# Side-chain variation in a minibinder against an actinomycete phosphatidylinositol kinase

The surface that this minibinder covers on a phosphatidylinositol kinase from Actinomycetes consists mostly of loops, including a proline-rich stretch at the end of the chain shown, with a small contribution from helix.

Target sequence: MMNAMDLMESEVVVTGRLVDASNATLYGHLKNNKDLKLIYKPIAGERPLWDFTSGNLASREVAAYKFSEIFDFNLVPPTVMRDGPYGKGMVQLWRSNSQPSNLIEIGQSDHPDLRKITLFDCLINNADRKYGHLLILDDGRIQGCDHGVCFHIEDKLRSVLWQFAGESFTESEMEILRRVISHDLKDDFHSLLRDDEINAIRERAIRLLNEPFFPLPATDRPSIPWPPV

Starting binder sequence: MEKKIEKLVKYLEKFDDPASKLLVLLLKAFLFFYRMIVKRLERQTKDKKELKKKKEEMDKMAHRNAVYFSDNYLKIMGGKHKDEIDSFLFN

Predicted structure:
């Protein structure tokens, strides 16, 4: 089993570039373990975003991984902040999509991992959940990637995953919300997110607990990302 | 709004350029979950006045997203098909 610490064991070697309309995304491996394939997004390659005027996208990627692990979502591949050939950035374990031709069909399904991703996206305020950000693994699990536009203090949720909108939360989902509300989020996130961004996570969890239904798409702004893939 | 988006899809399906194919894909995906949401609201909402309000909100949501998608499409296309697209969405 690969964990986040394994991504730190040697130098990052870049072997290629992935096409990404938003930011520089590099592909490679560790110098001392060529089988450990990884994604590297240097902070220096980030494009400024209108809605995210402070912080960096790499910190938000790492924060999304930590949030997923702390609250037992298990929805984000191992992700660390570390140095690489083009400076400090996020490094994430590479996971390929095993069913690229079925991505939209699977993404529109009632797969339980998609329900988990939908709750996760509500809590982290994901503004860019595209079908291309779903990783369909060989064992049938679904994970998410590309969490750079998350954690805004104002509601920015934009997603292709609206098939659960209006459904009541289960008791296990309610328990997740209670854990988020009671957890010392500042202790875990102060180095990655601003205090107001951290407080907004708790505020979103409180709102969801008080109205325990998956949100409907917003009516006062676009709710689906362009492009959706 | 649903019928208007359906007509827009049928219009755009005539074109083979990448931007038109992308917009068709997006609108079809949108219609898919839009219909699921409306069906869920119809099953879960017993008060007819409340259901009507929720459907009106979903209609506003559909309009806003369709305009957003088409704005991005028109930027790529340099305004090609604008009059036809506007006729579907604003009339």
């Amino acid at each position: 089993m690969m964990n986040a610490m394994d991504l730190m064991e040697s130098e990052v070697v870049v072997t290629g570039r992935l096409v990404d309309a938003s930011n520089a995304t590099l592909y490679g491996h560790l110098k001392n373990n060529k089988d450990l394939k990884l994604i590297y997004k240097p902070i220096a390659g980030e494009r400024p975003l209108w809605d995210f005027t402070s912080g960096n996208l790499a910190s938000r990627e790492v924060a999304a991984y930590k949030f997923s692990e702390i609250f037992d979502f298990n929805l984000v591949p191992p992700t660390v902040m570390r140095d690489g050939p083009y400076g400090k950035g996020m490094v994430q374990l590479w996971r390929s999509n095993s069913q690229p031709s079925n991505l939209i069909e699977i993404g529109q399904s009632d797969h339980p991992d998609l329900r988990k991703i939908t709750l996760f996206d509500c809590l982290i305020n994901n503004a860019d959940r595209k079908y291309g950000h779903l990783l369909i693994l060989d064992d049938g699990r679904i994970q998410g990637c590309d969490h750079g536009v998350c954690f805004h203090i104002e509601d920015k949720l934009r997603s292709v995953l609206w098939q659960f909108a209006g459904e009541s939360f289960t008791e296990s989902e309610m328990e997740i919300l209670r854990r988020v509300i009671s957890h010392d989020l500042k202790d875990d996130f102060h180095s990655l997110l601003r205090d107001d961004e951290i407080n907004a996570i708790r505020e979103r969890a409180i709102r969801l607990l008080n109205e325990p239904f998956f949100p409907l798409p917003a009516t006062d702004r676009p709710s689906i990302p362009w492009p959706p893939v | 709004m649903e019928k208007k988006i359906e007509k827009l899809v049928k219009y755009l399906e005539k074109f083979d350029d990448p931007a038109s194919k992308l917009l068709v894909l997006l609108l079809k995906a949108f219609l898919f979950f839009y219909r699921m949401i409306v069906k869920r609201l119809e099953r879960q909402t017993k008060d007819k006045k409340e259901l009507k309000k929720k459907k009106e909100e979903m209609d506003k949501m559909a309009h806003r997203n369709a305009v957003y998608f088409s704005d991005n499409y028109l930027k790529i296309m340099g305004g090609k098909h604008k009059d036809e697209i506007d006729s579907f969405l604003f009339n």

The binder has 91 residues, so every residue numbered above 100 belongs to the target. Binder helix 2 reaches Ile104, Gln108, the loop from Trp162 to Glu167 and the terminal stretch from Leu216 onward, which helix 3 also follows. All structures and outcomes are computed rather than measured, with the effect of each mutation inferred from a predicted model of the complex.

## 1. Ile37 to Phe

In helix 2 of the starting design, Ile37 lies against the target's Ala165 and Pro217. With phenylalanine here, the design is predicted to bind far worse, and isoleucine stays. The variant cannot be placed reliably on the target, so its contacts are unknown. The ring may be too large for the space between the two loops.

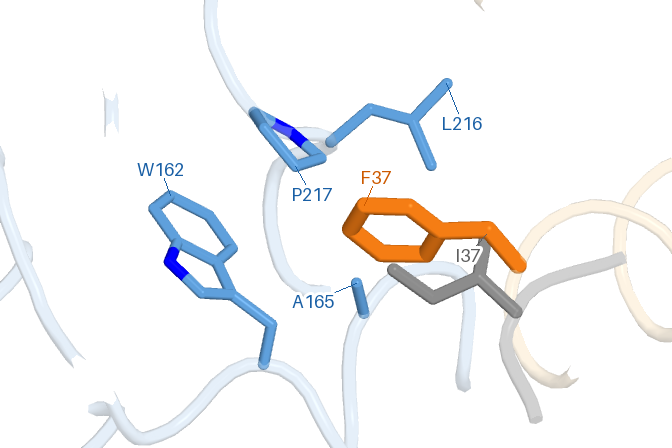
Ile37 to Phe, with the old side chain in gray, the new one in orange, and target residues Trp162, Ala165, Leu216 and Pro217 in blue. These views use one predicted model apiece and draw its polar contacts as dashes; the discussion ignores those that don't recur across predictions.

## 2. Ala29 to Ile

Ala29, in helix 2, only grazes Gln108 and Tyr131. The isoleucine variant is predicted to bind far better and becomes the best design so far. Ile29 rests against Tyr131 and Pro228, probably filling a hydrophobic gap that a methyl group leaves open. This apparently outweighs the loss of the Met58 contact with Leu216 and the Tyr68 contact with Trp226.

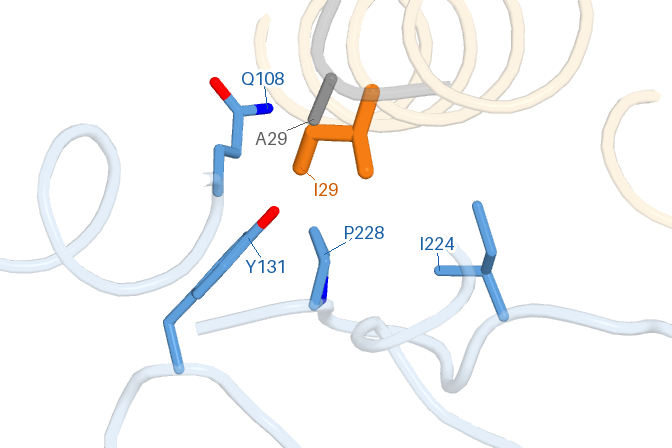
Ala29 to Ile, with target residues Gln108, Tyr131, Ile224 and Pro228.

## 3. Asn65 to Tyr

Asn65, in helix 3, hydrogen-bonds to the backbone and side chain of Ser223. With tyrosine, the design is predicted to bind worse, so asparagine is retained. Tyr65 keeps these bonds, adds others to the backbone of Ala218 and Arg221, and lies along Pro222 to Ile224, while Leu23 loses Trp226. The richer local contacts do not explain the decline, although accommodating the ring might strain the loop.

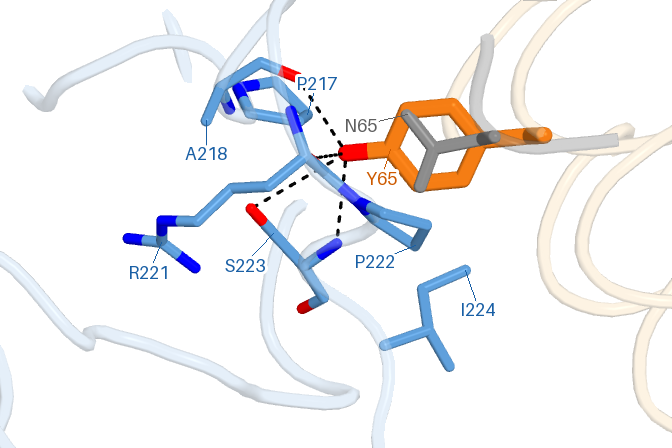
Asn65 to Tyr, with target residues Ala218 and Arg221 to Ile224.

## 4. Phe69 to Val

Phe69, in helix 3, touches Ile224. The valine variant is predicted to bind worse than the best design so far and is set aside. Val69 meets Trp226 instead. Despite contacts gained elsewhere along the helix, a short branched side chain probably covers this hydrophobic patch less well than a ring.

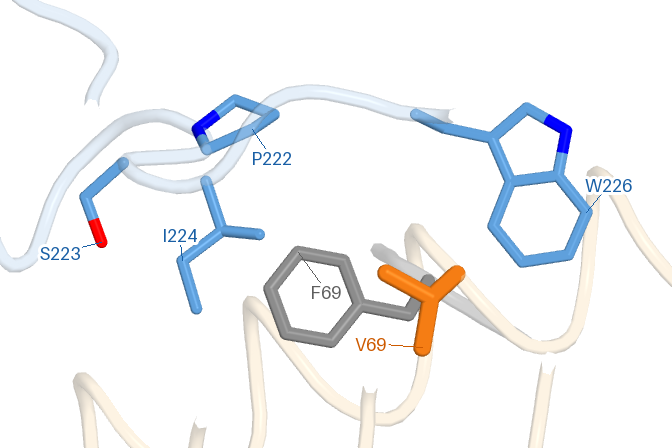
Phe69 to Val, with target residues Pro222, Ser223, Ile224 and Trp226.

## 5. Phe33 to Asn

From helix 2, Phe33 contacts Val160, Trp162, Gln163 and Ile224. Asparagine gives a design that is predicted to bind better, and the mutation is carried forward. Asn33 stays against Trp162 and hydrogen-bonds to the Val160 backbone, while Arg40 gains contact with Phe164. The likely benefit is a partner for a backbone polar group, which a phenyl ring cannot supply.

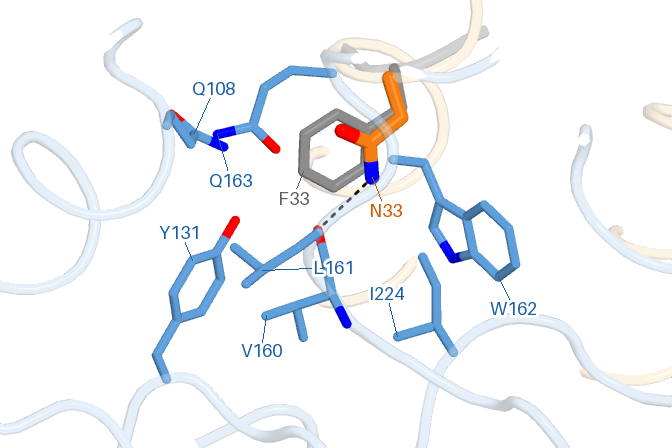
Phe33 to Asn, with target residues Val160 to Gln163 and Ile224.

## 6. Leu26 to Asp and Asn72 to Leu

Leu26, in helix 2, sits against Ile224, Trp226 and Pro228, while Asn72, in helix 3, scarcely reaches Trp226. The double variant is predicted to bind worse, and neither mutation is kept. Asp26 has the same neighbours as leucine and Leu72 settles against Trp226, but Tyr68 loses Asp220 and Arg221. Burying a carboxylate among nonpolar groups is a plausible cost, though the two mutations are not separated.

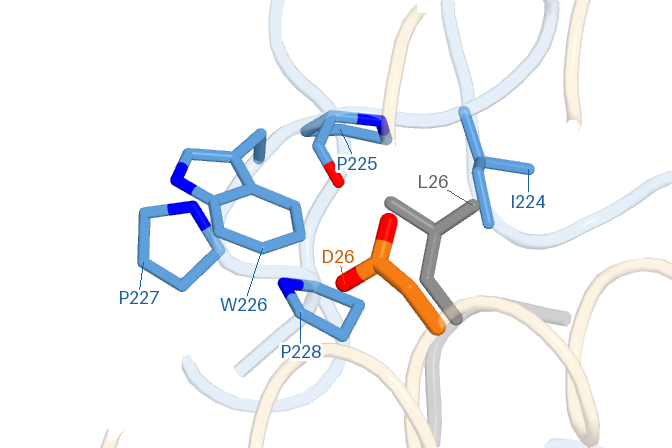
Leu26 to Asp, with target residues Ile224 to Pro228.

## 7. Arg64 to Ser

Arg64, in helix 3, leans on Thr219. With serine, predicted binding is about the same, and arginine stays. Ser64 hydrogen-bonds to the Thr219 backbone, perhaps exchanging one modest interaction for another.

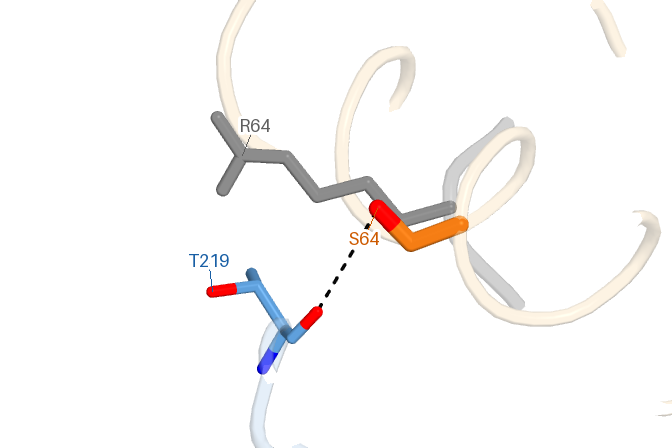
Arg64 to Ser, with target residue Thr219.

## 8. Leu26 to Ser and Phe30 to Asn

Leu26 touches Ile224, Trp226 and Pro228, and Phe30, one turn along helix 2, also touches Ile224. With both mutations, the design is predicted to bind better and becomes the best design so far. Ser26 hydrogen-bonds to Trp226 and remains against Pro228, while Asn30 keeps contact with Ile224.

Elsewhere, Leu23, Leu25 and Ile29 give up contacts with the terminal stretch, whereas Met58 gains Leu216 and Pro217 and Arg64 gains Asp220. A small neutral hydroxyl may suit the tryptophan and let the helices settle differently, but neither mutation can be credited alone.

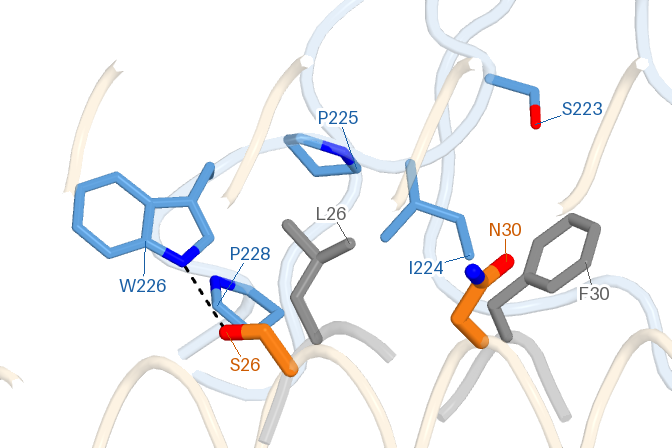
Leu26 to Ser and Phe30 to Asn, with target residues Ser223 to Trp226 and Pro228.

## 9. Glu57 to Asp

Glu57, in helix 3, forms a hydrogen bond with Thr219. The aspartate variant is predicted to bind about as well and is not adopted. The shorter side chain touches Thr219 without the bond, which suggests that the bond contributes little.

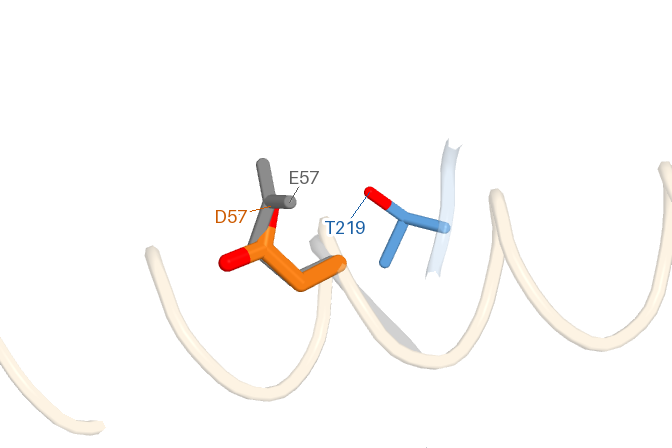
Glu57 to Asp, with target residue Thr219.

## 10. Arg40 to Lys

Arg40, in helix 2, hydrogen-bonds to the backbone of Gln163 and Ala165, touches Phe164, Gly166 and Glu167, and forms a salt bridge with the last. Lysine leaves predicted binding essentially unchanged, so arginine remains. Lys40 reproduces everything except the Phe164 contact, as is reasonable for another long, positively charged side chain.

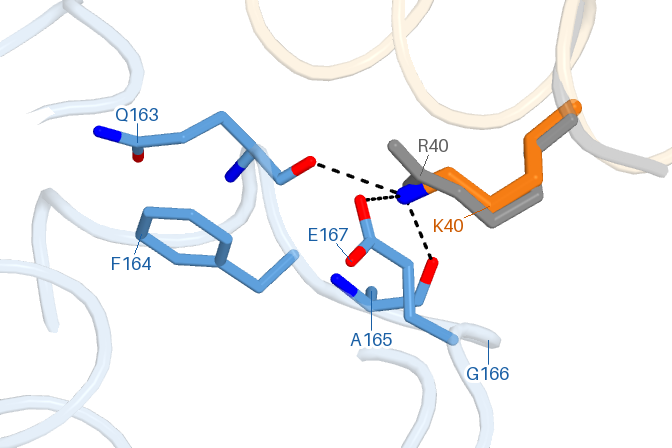
Arg40 to Lys, with target residues Gln163 to Glu167.

## 11. Arg64 to Ala

In the best design so far, Arg64 hydrogen-bonds to the Thr219 backbone and runs along Asp220, Arg221 and Pro222. The alanine variant is predicted to bind similarly and is not kept. Ala64 only brushes Thr219 and Arg221, so the arginine contacts appear dispensable.

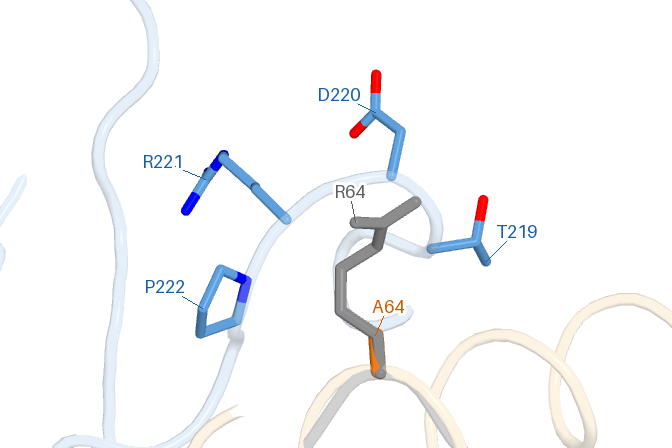
Arg64 to Ala, with target residues Thr219 to Pro222.

## 12. Arg64 to Val

Valine replaces the same arginine beside Thr219 to Pro222. Predicted binding holds level, and the best design so far stands. Val64 touches Arg221 and Pro222 without a hydrogen bond, again implying that the bond to Thr219 matters little.

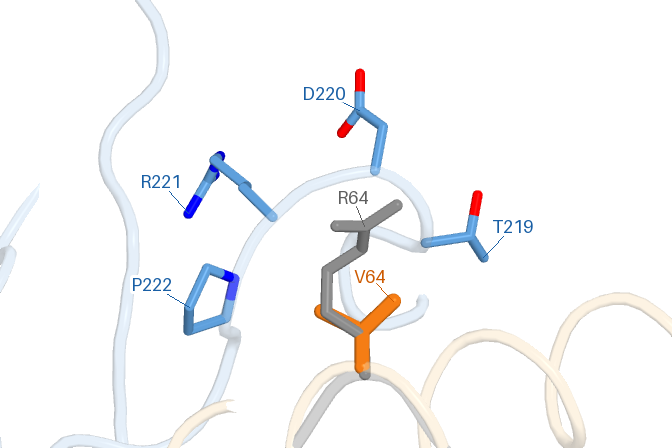
Arg64 to Val, with target residues Thr219 to Pro222.

## 13. Asn30 to Leu

Asn30 lies against Ile224. With leucine, the design is predicted to bind about equally well, and asparagine stays. Leu30 keeps that contact, while Asn33 gains a bond to the Trp162 backbone and Arg64 loses Asp220. Polarity seems unimportant at position 30 for side chains of this size.

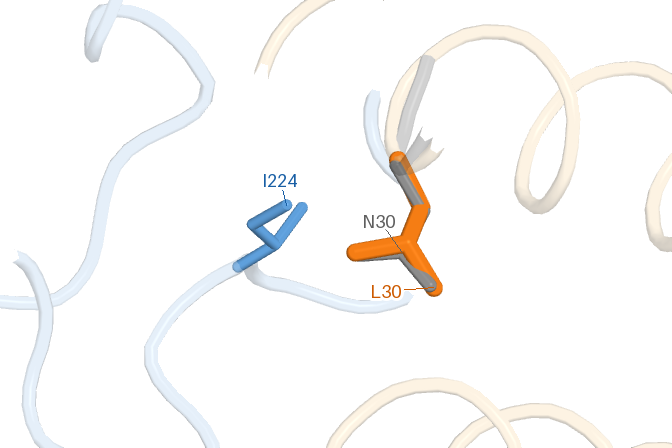
Asn30 to Leu, with target residue Ile224.

## 14. Asn33 to His and Met61 to Phe

Asn33 bonds to the Val160 backbone and touches Trp162, while Met61, in helix 3, meets Pro217. Together the mutations make no appreciable difference to predicted binding, and neither is adopted. His33 preserves both interactions and adds Gln163, and Phe61 extends to Ser223 and Ile224. The retained backbone bond may explain the tolerance, with the added contacts perhaps offset by losses at Arg40 and Arg64.

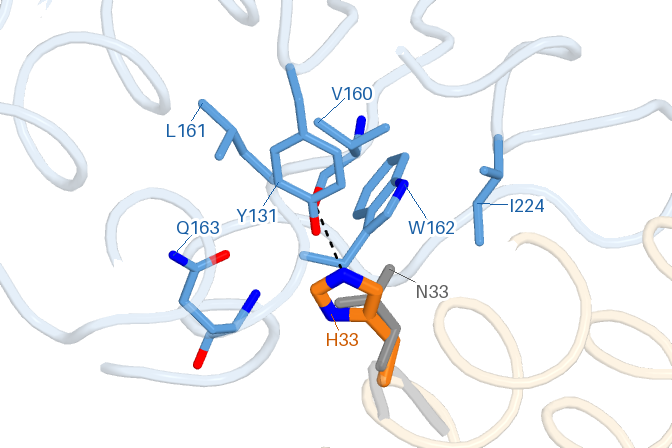
Asn33 to His, with target residues Tyr131, Val160 to Gln163 and Ile224.

## 15. Arg64 to Ile

Isoleucine takes the place of Arg64 along Thr219 to Pro222. This variant is predicted to bind neither better nor worse and is set aside. Ile64 covers the same stretch without the hydrogen bond, consistent with a position that is largely indifferent to side-chain chemistry.

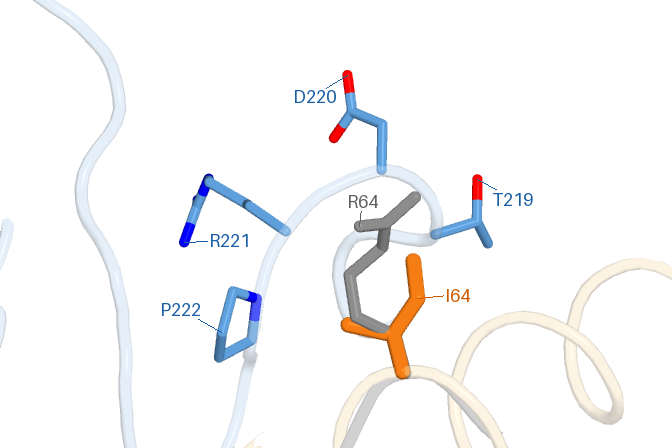
Arg64 to Ile, with target residues Thr219 to Pro222.

## 16. Arg40 to Phe

Arg40 engages the loop from Gln163 to Glu167 through backbone hydrogen bonds and a salt bridge. With phenylalanine, predicted binding is much the same, and arginine is retained. Phe40 rests against Gly166 and Glu167 with none of those polar interactions, and Gln44 loses its bond to the Gly166 backbone. The contacts do not explain this tolerance, although polar bonds that compete with water often yield little net gain.

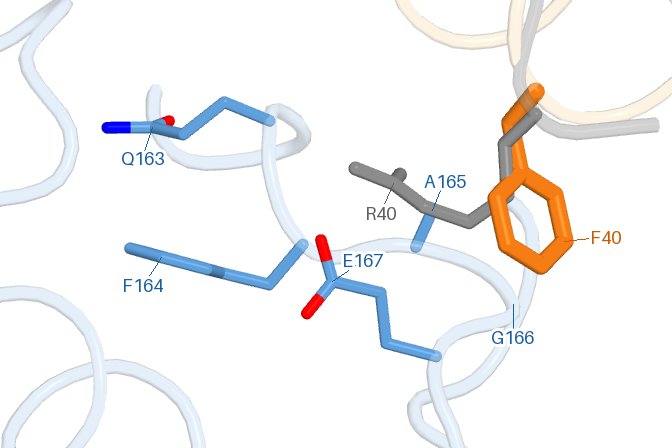
Arg40 to Phe, with target residues Gln163 to Glu167.

## 17. Asn30 to Leu and Glu57 to Met

Asn30 touches Ile224, and Glu57 hydrogen-bonds to Thr219. The double variant is predicted to bind on a par with the best design so far and is not carried forward. Leu30 still meets Ile224, whereas Met57 hardly reaches Thr219. This agrees with the tolerance that each position shows separately.

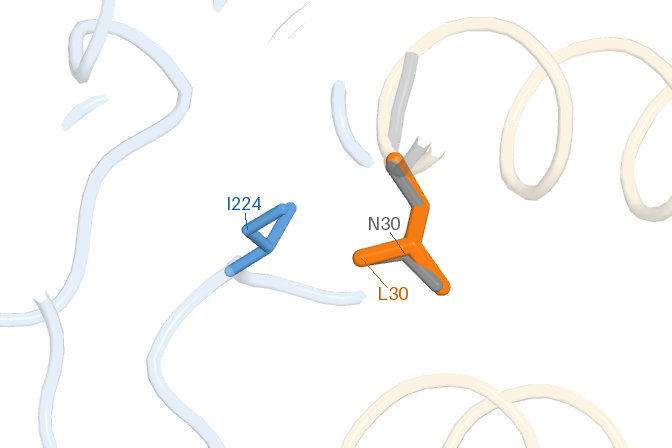
Asn30 to Leu, with target residue Ile224.

## The resulting design and the target's preferences

The best design overall is that of trial 8, which combines Ala29 to Ile, Phe33 to Asn, Leu26 to Ser and Phe30 to Asn. It is predicted to bind far better than the starting design, and its interface is modelled with confidence.

Final binder sequence: MEKKIEKLVKYLEKFDDPASKLLVLSLKINLFNYRMIVKRLERQTKDKKELKKKKEEMDKMAHRNAVYFSDNYLKIMGGKHKDEIDSFLFN

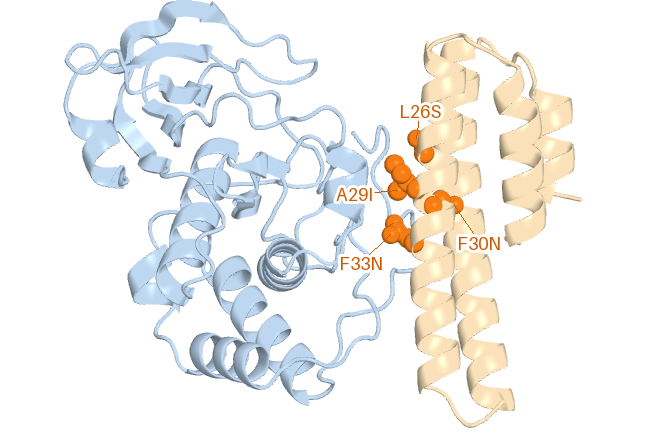
The final complex, with the target in pale blue, the binder in pale orange and the side chains that differ from the start as orange spheres.

On binder helix 2, the predictions favor a substantial aliphatic side chain at position 29, against Tyr131 and Pro228, and a polar one at 33 that can hydrogen-bond to the Val160 backbone. They also favor isoleucine at 37, between Ala165 and Pro217. Serine at 26, bonded to Trp226, does well in combination with a medium-sized residue at 30, either asparagine or leucine.

On helix 3, they favor asparagine at 65 for hydrogen bonding to Ser223 and phenylalanine at 69 over Ile224 and Trp226. Positions 57 and 64, like 40 on helix 2, accept every replacement tried, despite their modelled polar contacts.

The predictions argue against a bulky ring at 37 or 65, against shrinking 69 to valine and, less certainly, against a negative charge at 26. Overall, they favor hydrophobic side chains sized to the spaces between the target's loops, together with compact, neutral polar groups where those loops offer a hydrogen bond.